How does an antibody hold a surface where oily and charged side chains lie side by side? Burying the oily ones is usually favorable, but burying a charge strips away its water, a cost that new interactions must repay. Our target, a PqqD family protein from Bdellovibrionota, poses this problem.

The target sequence is: MKLNANIAFNKVNDDEIKVLKLDDDNNVYTLEKYVAHVFEMVSNGDEVPAIKKKISEQLKSKSEKEIDAFLSSTMDEFQKLGFFE

The starting antibody Fv is: VH: DVQLQESGPSLVKPSQTLSLTCSVTGDDINVDYDSWIRKFPGNRLEYMGYVEFDDYNFYNPSLKSRISITRDTSKNQYYLDLNSVTTEDTATYYCANNFNAYWGQGTLVTVSA VL: DIVLTQSPATLSVTPGNSVSLSCRASQSVFALLHWYQQKSHESPRLLIKFGSDLESGIPSRFSGSGSGTDFTLSINSVETEDFGMYFCQQDLRLQETFGGGTKLEIK

Folding the sequences together gives this model.
């Protein structure tokens, strides 16, 4: 997936990204923890299997089903918010 | 089965440091996030913060200058220190881990002169 | 801060009837919304993860739905053991926050 041209972001630290929709007057989204990690990996062009592997290493106590649900829901919300094409 | 248990004083005077211990027993599970959460009178829950591998990872900004969460993996314990307490810190304190799947029984700490 | 607003504050129900509890977030929390039960003199008990995923060992009469800002916990055919407090919690932010709770009580 590709970042939409009207989206800018700033990585504040390893666990925090601020996302701004250009021309949408101060809509700033703060992504933290695993959601920020997913956003960064998608923005870098990583594919879902690689993202799943990385997130699974961070969420060792979660089942594969729980990781899949989290990723699916997160990716759907990113599309709904218009972050990626 | 994993069990968490809080221990420490039930009464602390204003301006003192509140120190609590969470002892974890049972099968060894990962220690990704070891958390403290408190419940005030009136049923308000506040996430205090967590610790990860000898590093300060996150403290609630409202507590940042007063809170320290540490752990000793050799004892399978982690700790809460809350400095300069006031009566507003009176609460039931819980330790929790595994993304809040496991909770201790809670310990009531009263801050009173 | 992400504020979670639970409604109603108190819900009176006759056992056997079904109920729905609402949690509204001040901004999208994606699916990072979790539900807890706390009975008198007990610690909180995780019920639902990620909006809708039932925690192991929780009876199937509990279910969750929603994403983004509006979430619902449903209890189908309330049993006497279900009375107590219910809290929602988000962990989108490192500063996790809890809702103010809904008290489920016998009518």
């Amino acid at each position: 997936m590709k970042l939409n041209a009207n989206i800018a972001f700033n990585k504040v630290n390893d666990d925090e990204i601020k996302v701004l929709k250009l021309d949408d007057d101060n809509n700033v989204y703060t992504l933290e923890k695993y959601v920020a990690h997913v956003f960064e990996m998608v923005s870098n062009g990583d594919e879902v299997p690689a993202i799943k592997k990385k997130i699974s290493e961070q969420l060792k106590s979660k089942s594969e089903k729980e990781i899949d649900a989290f990723l699916s829901s997160t990716m759907d919300e990113f599309q709904k918010l218009g972050f990626f094409e | 089965d994993v069990q968490l248990q809080e221990s420490g004083p039930s009464l602390v005077k204003p301006s003192q440091t509140l120190s609590l211990t969470c002892s974890v027993t049972g099968d060894d599970i990962n220690v990704d996030y070891d958390s403290w959460i408190r419940k005030f009178p009136g049923n308000r829950l506040e996430y205090m913060g967590y610790v990860e591998f000898d590093d300060y990872n996150f403290y609630n900004p409202s507590l940042k200058s007063r809170i320290s969460i540490t752990r000793d993996t050799s004892k399978n314990q982690y700790y809460l220190d809350l400095n300069s307490v006031t009566t507003e810190d009176t609460a039931t304190y819980y330790c929790a881990n595994n993304f809040n799947a496991y909770w201790g029984q809670g310990t009531l700490v009263t801050v009173s002169a | 801060d992400i504020v979670l607003t639970q409604s109603p504050a108190t819900l009176s129900v006759t056992p056997g009837n079904s109920v729905s509890l609402s949690c509204r977030a001040s901004q999208s929390v994606f699916a990072l919304l979790h539900w807890y039960q706390q009975k008198s003199h007990e610690s909180p008990r995780l019920l639902i993860k990620f909006g809708s995923d039932l925690e192991s060992g929780i009876p199937s009469r509990f279910s969750g739905s929603g994403s983004g800002t509006d979430f619902t916990l449903s209890i189908n055919s309330v049993e006497t053991e279900d009375f107590g407090m219910y809290f929602c919690q988000q962990d989108l932010r490192l500063q996790e926050t809890f809702g103010g709770g809904t008290k489920l009580e016998i009518k």

Every structure and binding effect here comes from calculation rather than experiment. Numbering runs sequentially along each chain. Antibody residues are labelled heavy or light, and all others belong to the target. Each round modifies the parent sequence, the best design so far.

We begin with heavy F99W + light D53I, and predicted binding is improved. The starting antibody has no reliable placement, but now heavy Trp99, in CDR-H3, lies against Tyr34, Leu59 and Lys62, while light Ile53, in CDR-L2, meets Glu66 and Ala69. Added nonpolar surface plausibly helps, and both replacements stay.

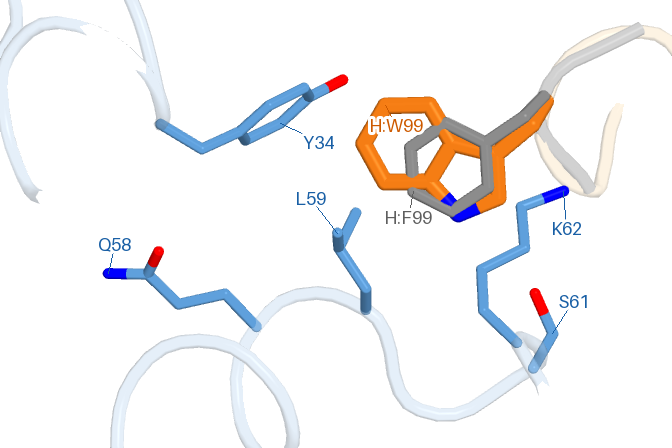
Heavy F99W is shown near Tyr34, Leu59 and Lys62, with the old side chain gray, the new one orange and target residues blue. Dashes in these pictures mark polar contacts in a single prediction; the text follows the consensus of the predictions, so the two can differ.

Round two, light S28A + F30Y + K49R, is predicted to bind worse. In the parent's CDR-L1, light Ser28 hydrogen-bonds to Glu77 and light Phe30 nestles among Leu31, Val35, Phe78 and Leu81; framework light Lys49 pairs with Glu66. The variant cannot be placed reliably, so the cause remains open.

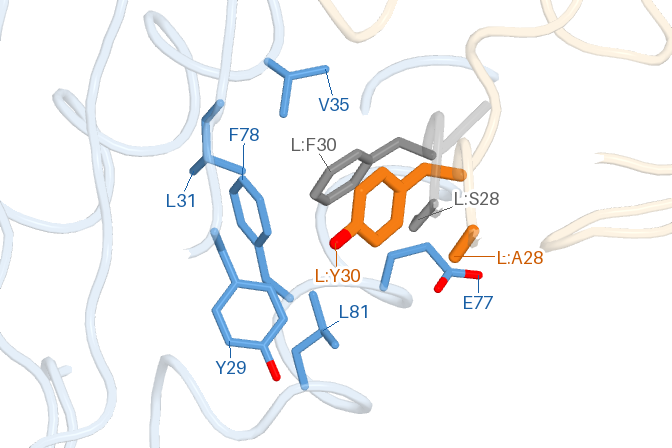
Light F30Y + S28A appear with Leu31, Val35, Glu77 and Phe78.

Next, heavy W99K + light S28A + L32V + L54V is predicted to be deleterious. Again no dependable pose emerges. Losing the heavy Trp99 ring, the bond to Glu77, or light Leu32's reach toward Tyr34 and Phe70 could each contribute. We keep the parent sequence.

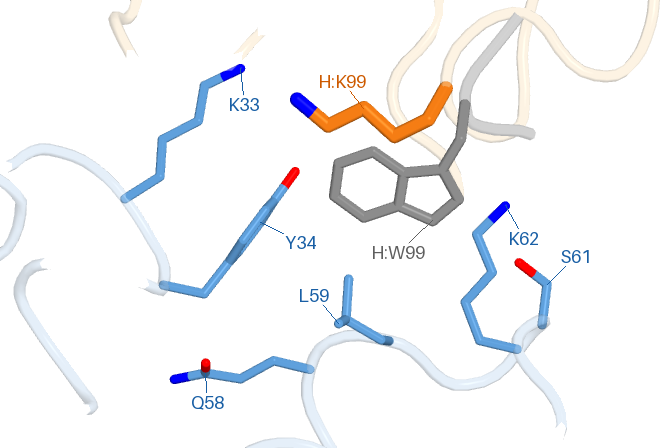
Heavy W99K is laid onto the earlier pose beside Tyr34, Leu59 and Lys62.

With light K49G + L92V in round four, predicted binding is greatly improved. The salt bridge to Glu66 disappears, and light Val92, in CDR-L3, only grazes Val35, where leucine sat snugly. Meanwhile heavy Trp99 gains a hydrogen bond to Tyr34. Smaller side chains may let the antibody settle differently, and both are carried forward.

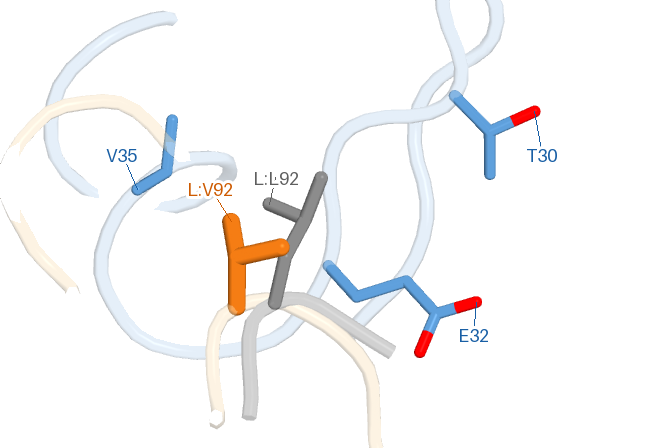
Light L92V is shown with Thr30, Glu32 and Val35.

Round five, heavy W99H + light I53K, is predicted to destabilize the complex strongly. Histidine still hydrogen-bonds to Tyr34 but gives up Ser61 and Lys62. Light Lys53 keeps only Ala69, losing Lys65 and Glu66. Poorer packing at either position could explain the result.

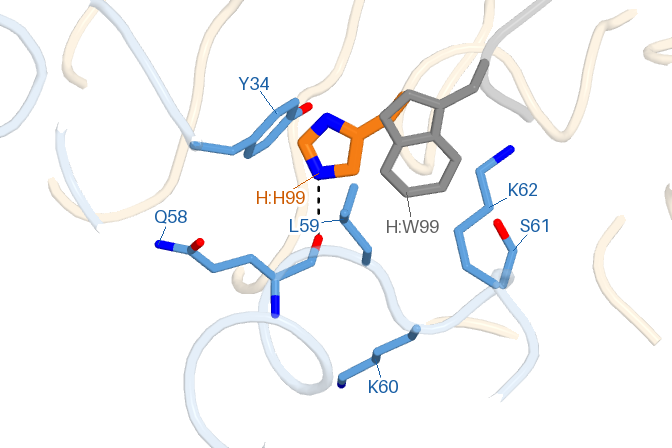
Heavy W99H appears with Tyr34, Leu59, Ser61 and Lys62.

In round six, heavy D55G + light L54S + R93S is predicted to be beneficial. Light Arg93 rested against Thr30 and Glu32; serine instead hydrogen-bonds to Glu32, perhaps a neater fit to this strand. The other two positions make no lasting target contact, though indirect effects are possible. All three join the parent sequence.

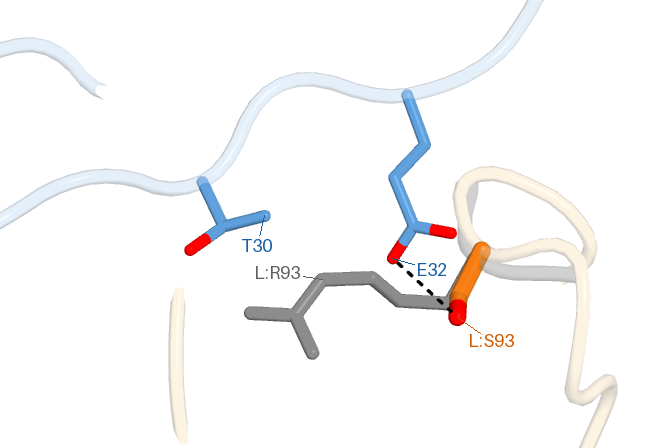
Light R93S is drawn beside Thr30 and Glu32.

Heavy D28S + Y56D + light L94R, in round seven, leaves predicted binding essentially unchanged. Light Arg94 touches Lys33 as leucine did, but its backbone bond to Glu32 is lost, as is light Glu96's salt bridge to Lys33. Neither heavy position engages the target, and nothing is kept.

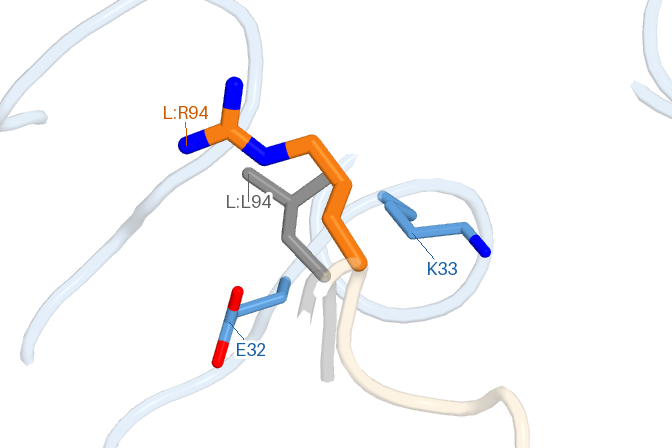
Light L94R is shown with Glu32 and Lys33.

Round eight, heavy Y33E + light A31I + L94R, is predicted to bind better. Where alanine only brushed Ser73, light Ile31 covers Ala69, Phe70 and Ser73 on a helix. Light Arg94 now forms salt bridges with Glu16 and Glu32. Heavy Glu33 makes no steady contact, but neighboring heavy Asp32 gains hydrogen bonds to Ser61. We adopt all three, noting that the same arginine behaves differently in different company.

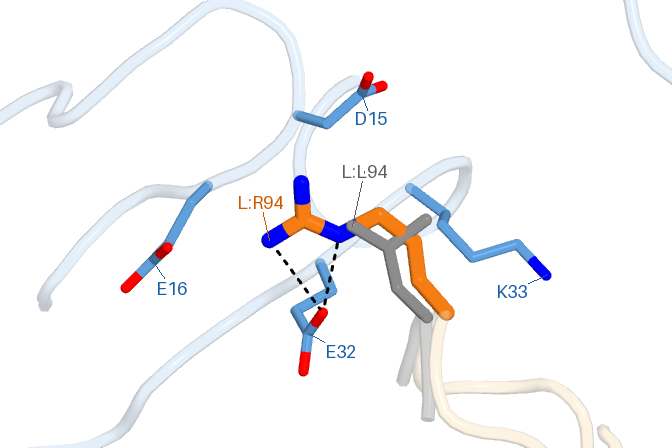
Light L94R appears among Asp15, Glu16, Glu32 and Lys33.

In round nine, heavy D32N + light S28R + L32W + F50M is predicted to stabilize the complex. Light Arg28 turns a hydrogen bond with Glu77 into a salt bridge and leans on Leu81. The broad ring of light Trp32 reaches Leu59 as well as Tyr34 and Phe70. Light Met50 keeps Phe70 while releasing Lys62 and Glu66. The gains apparently outweigh the hydrogen bonds lost at heavy position 32, and this becomes the parent sequence.

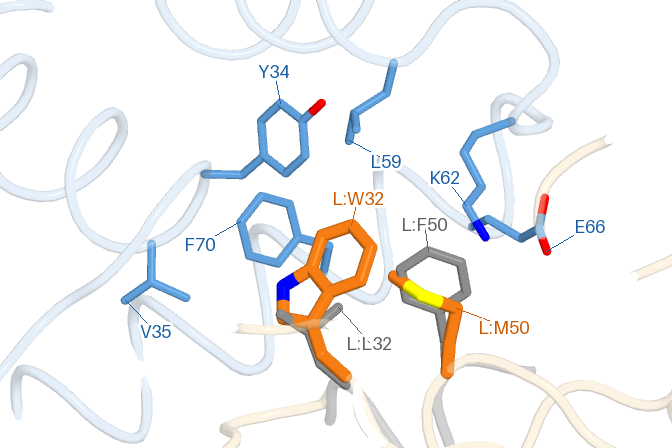
Light L32W + F50M are shown with Tyr34, Leu59, Glu66 and Phe70.

Round ten brings heavy A101D + light I31P + W32L, and predicted binding is sharply reduced. Proline loses Ala69 and Phe70, and leucine loses Tyr34 and Leu59. New salt bridges, including one from heavy Asp101 to Lys62, seem unable to repay that lost packing.

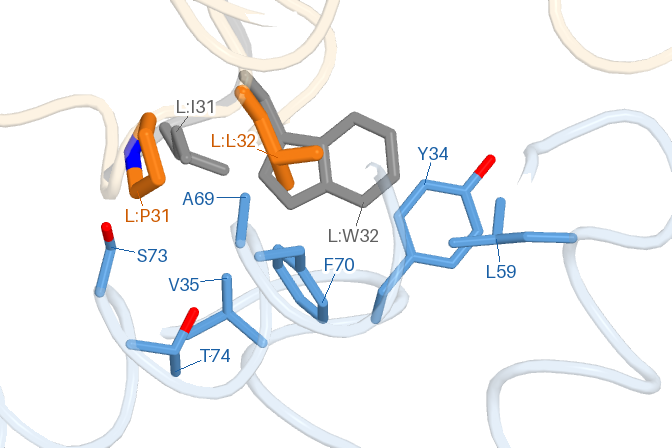
Light W32L + I31P appear with Tyr34, Leu59, Ala69 and Phe70.

Heavy N98D + light M50F, in round eleven, is predicted to be strongly deleterious. Heavy Asp98 preserves asparagine's hydrogen bond to Ser61 but adds a charge. Light Phe50 trades Phe70 for Lys62 and Glu66, and heavy Trp99 loses its Tyr34 contact and Ser61 bond. The rigid phenyl ring may disturb its neighbors.

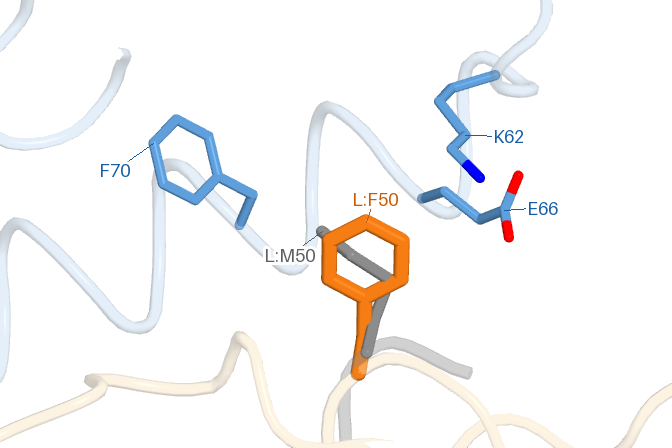
Light M50F is drawn with Lys62, Glu66 and Phe70.

Round twelve, heavy A101D + light M50F, is predicted to bind far worse. Here phenylalanine keeps Phe70 and aspartate pairs with Lys62, yet hydrogen bonds from heavy Asn98 to Ser61 and light Gly68 to Glu77 vanish. Local gains may come at the expense of fit elsewhere.

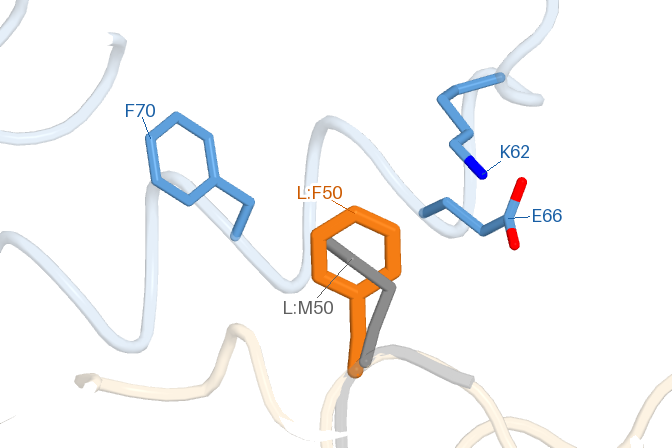
Light M50F is shown beside Lys62, Glu66 and Phe70.

For light W32M + M50F in round thirteen, predicted binding is greatly reduced. Light Met32 holds Tyr34 and Phe70 but misses Leu59, and heavy Trp99 again loses Tyr34 and its Ser61 bond. Which position holds the aromatic ring and which the flexible chain appears to matter.

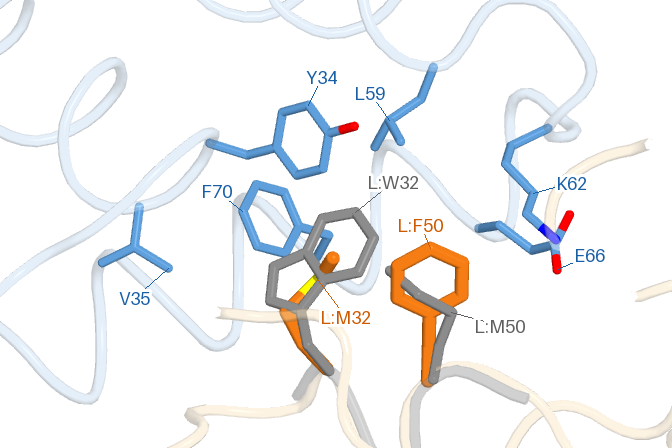
Light W32M + M50F appear with Tyr34, Leu59, Lys62 and Phe70.

Round fourteen, heavy F53Q + light W32L + I53Y + S93R, is predicted to destabilize the complex severely. In CDR-H2, heavy Gln53 swaps packing against Lys60 for a hydrogen bond. Light Tyr53 adds Ala69, and light Arg93 forms a salt bridge with Glu32. However, light Leu32 retains only Phe70, and heavy Trp99 slips off Tyr34 and Lys62, probably the costlier changes.

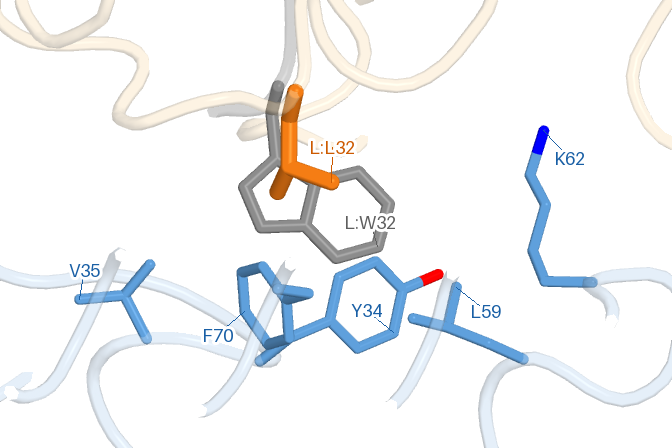
Light W32L is shown with Tyr34, Leu59 and Phe70.

In round fifteen, heavy F53L + light R28Q is predicted to bind much worse. Leucine loses the ring's contact with Lys60, while neutral glutamine cannot form the Glu77 salt bridge and only skims Leu81. Either loss could be responsible.

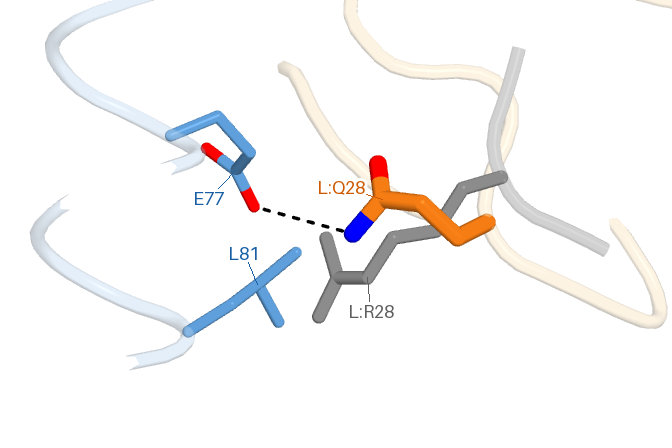
Light R28Q is drawn beside Glu77 and Leu81.

Light F30Y + S93P, in round sixteen, is predicted to be highly deleterious. The antibody adopts a different pose, with light Tyr30 leaving Leu31 and Phe78 and light Pro93 leaving Glu32. A hydroxyl may suit that oily pocket poorly, and proline cannot donate serine's hydrogen bond.

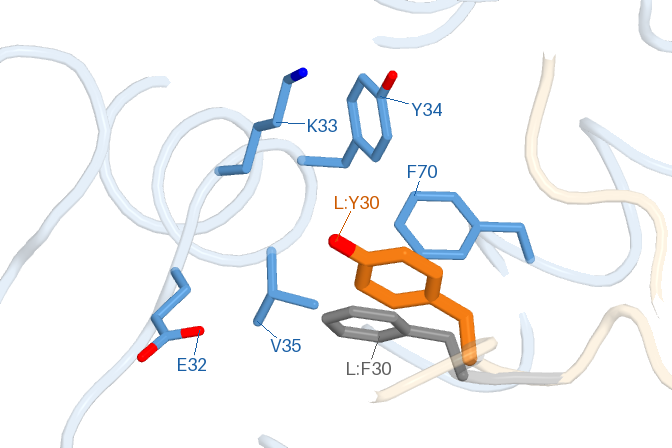
Light F30Y appears near Tyr34, Val35 and Phe70, with the old binder laid onto the new pose.

The best design is therefore the parent sequence from round nine, which has a confidently modelled interface and is predicted to bind far better than the start.

Its sequence is: VH: DVQLQESGPSLVKPSQTLSLTCSVTGDDINVNEDSWIRKFPGNRLEYMGYVEFDGYNFYNPSLKSRISITRDTSKNQYYLDLNSVTTEDTATYYCANNWNAYWGQGTLVTVSA VL: DIVLTQSPATLSVTPGNSVSLSCRASQRVFIWLHWYQQKSHESPRLLIGMGSISESGIPSRFSGSGSGTDFTLSINSVETEDFGMYFCQQDVSRQETFGGGTKLEIK

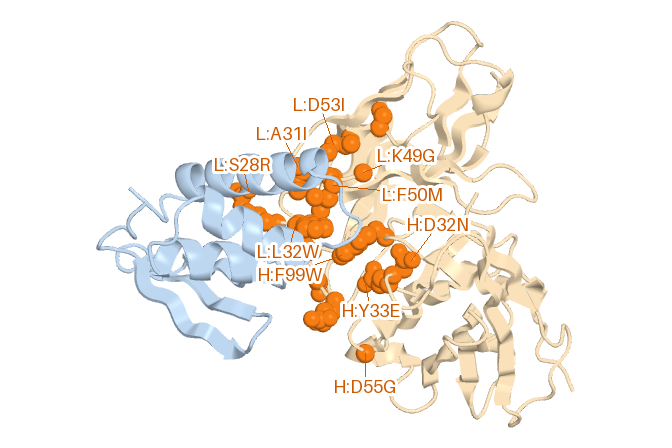
The whole final complex shows the target in pale blue, the binder in pale orange and side chains differing from the start as orange spheres.

So what does this target want? The predictions favor a nonpolar core: tryptophans at heavy 99 and light 32 over Tyr34 and Leu59, light Ile31 and flexible light Met50 against Phe70, and light Phe30 among Leu31, Val35 and Phe78. Around it, they favor light Arg28 and Arg94 facing Glu77 and Asp15, a small hydrogen-bond donor at light 93 for Glu32, and nonpolar contacts from heavy Phe53 to Lys60 and light Ile53 to Glu66. Smaller residues at light 49 and 92 accompany the largest predicted step forward.

They disfavor shrinking either tryptophan, returning phenylalanine to light 50, putting tyrosine at light 30, or introducing proline at light 31 or 93. Because replacements always come in groups, each preference is an inference, but in these models extra salt bridges repeatedly fail to make up for lost packing in the core.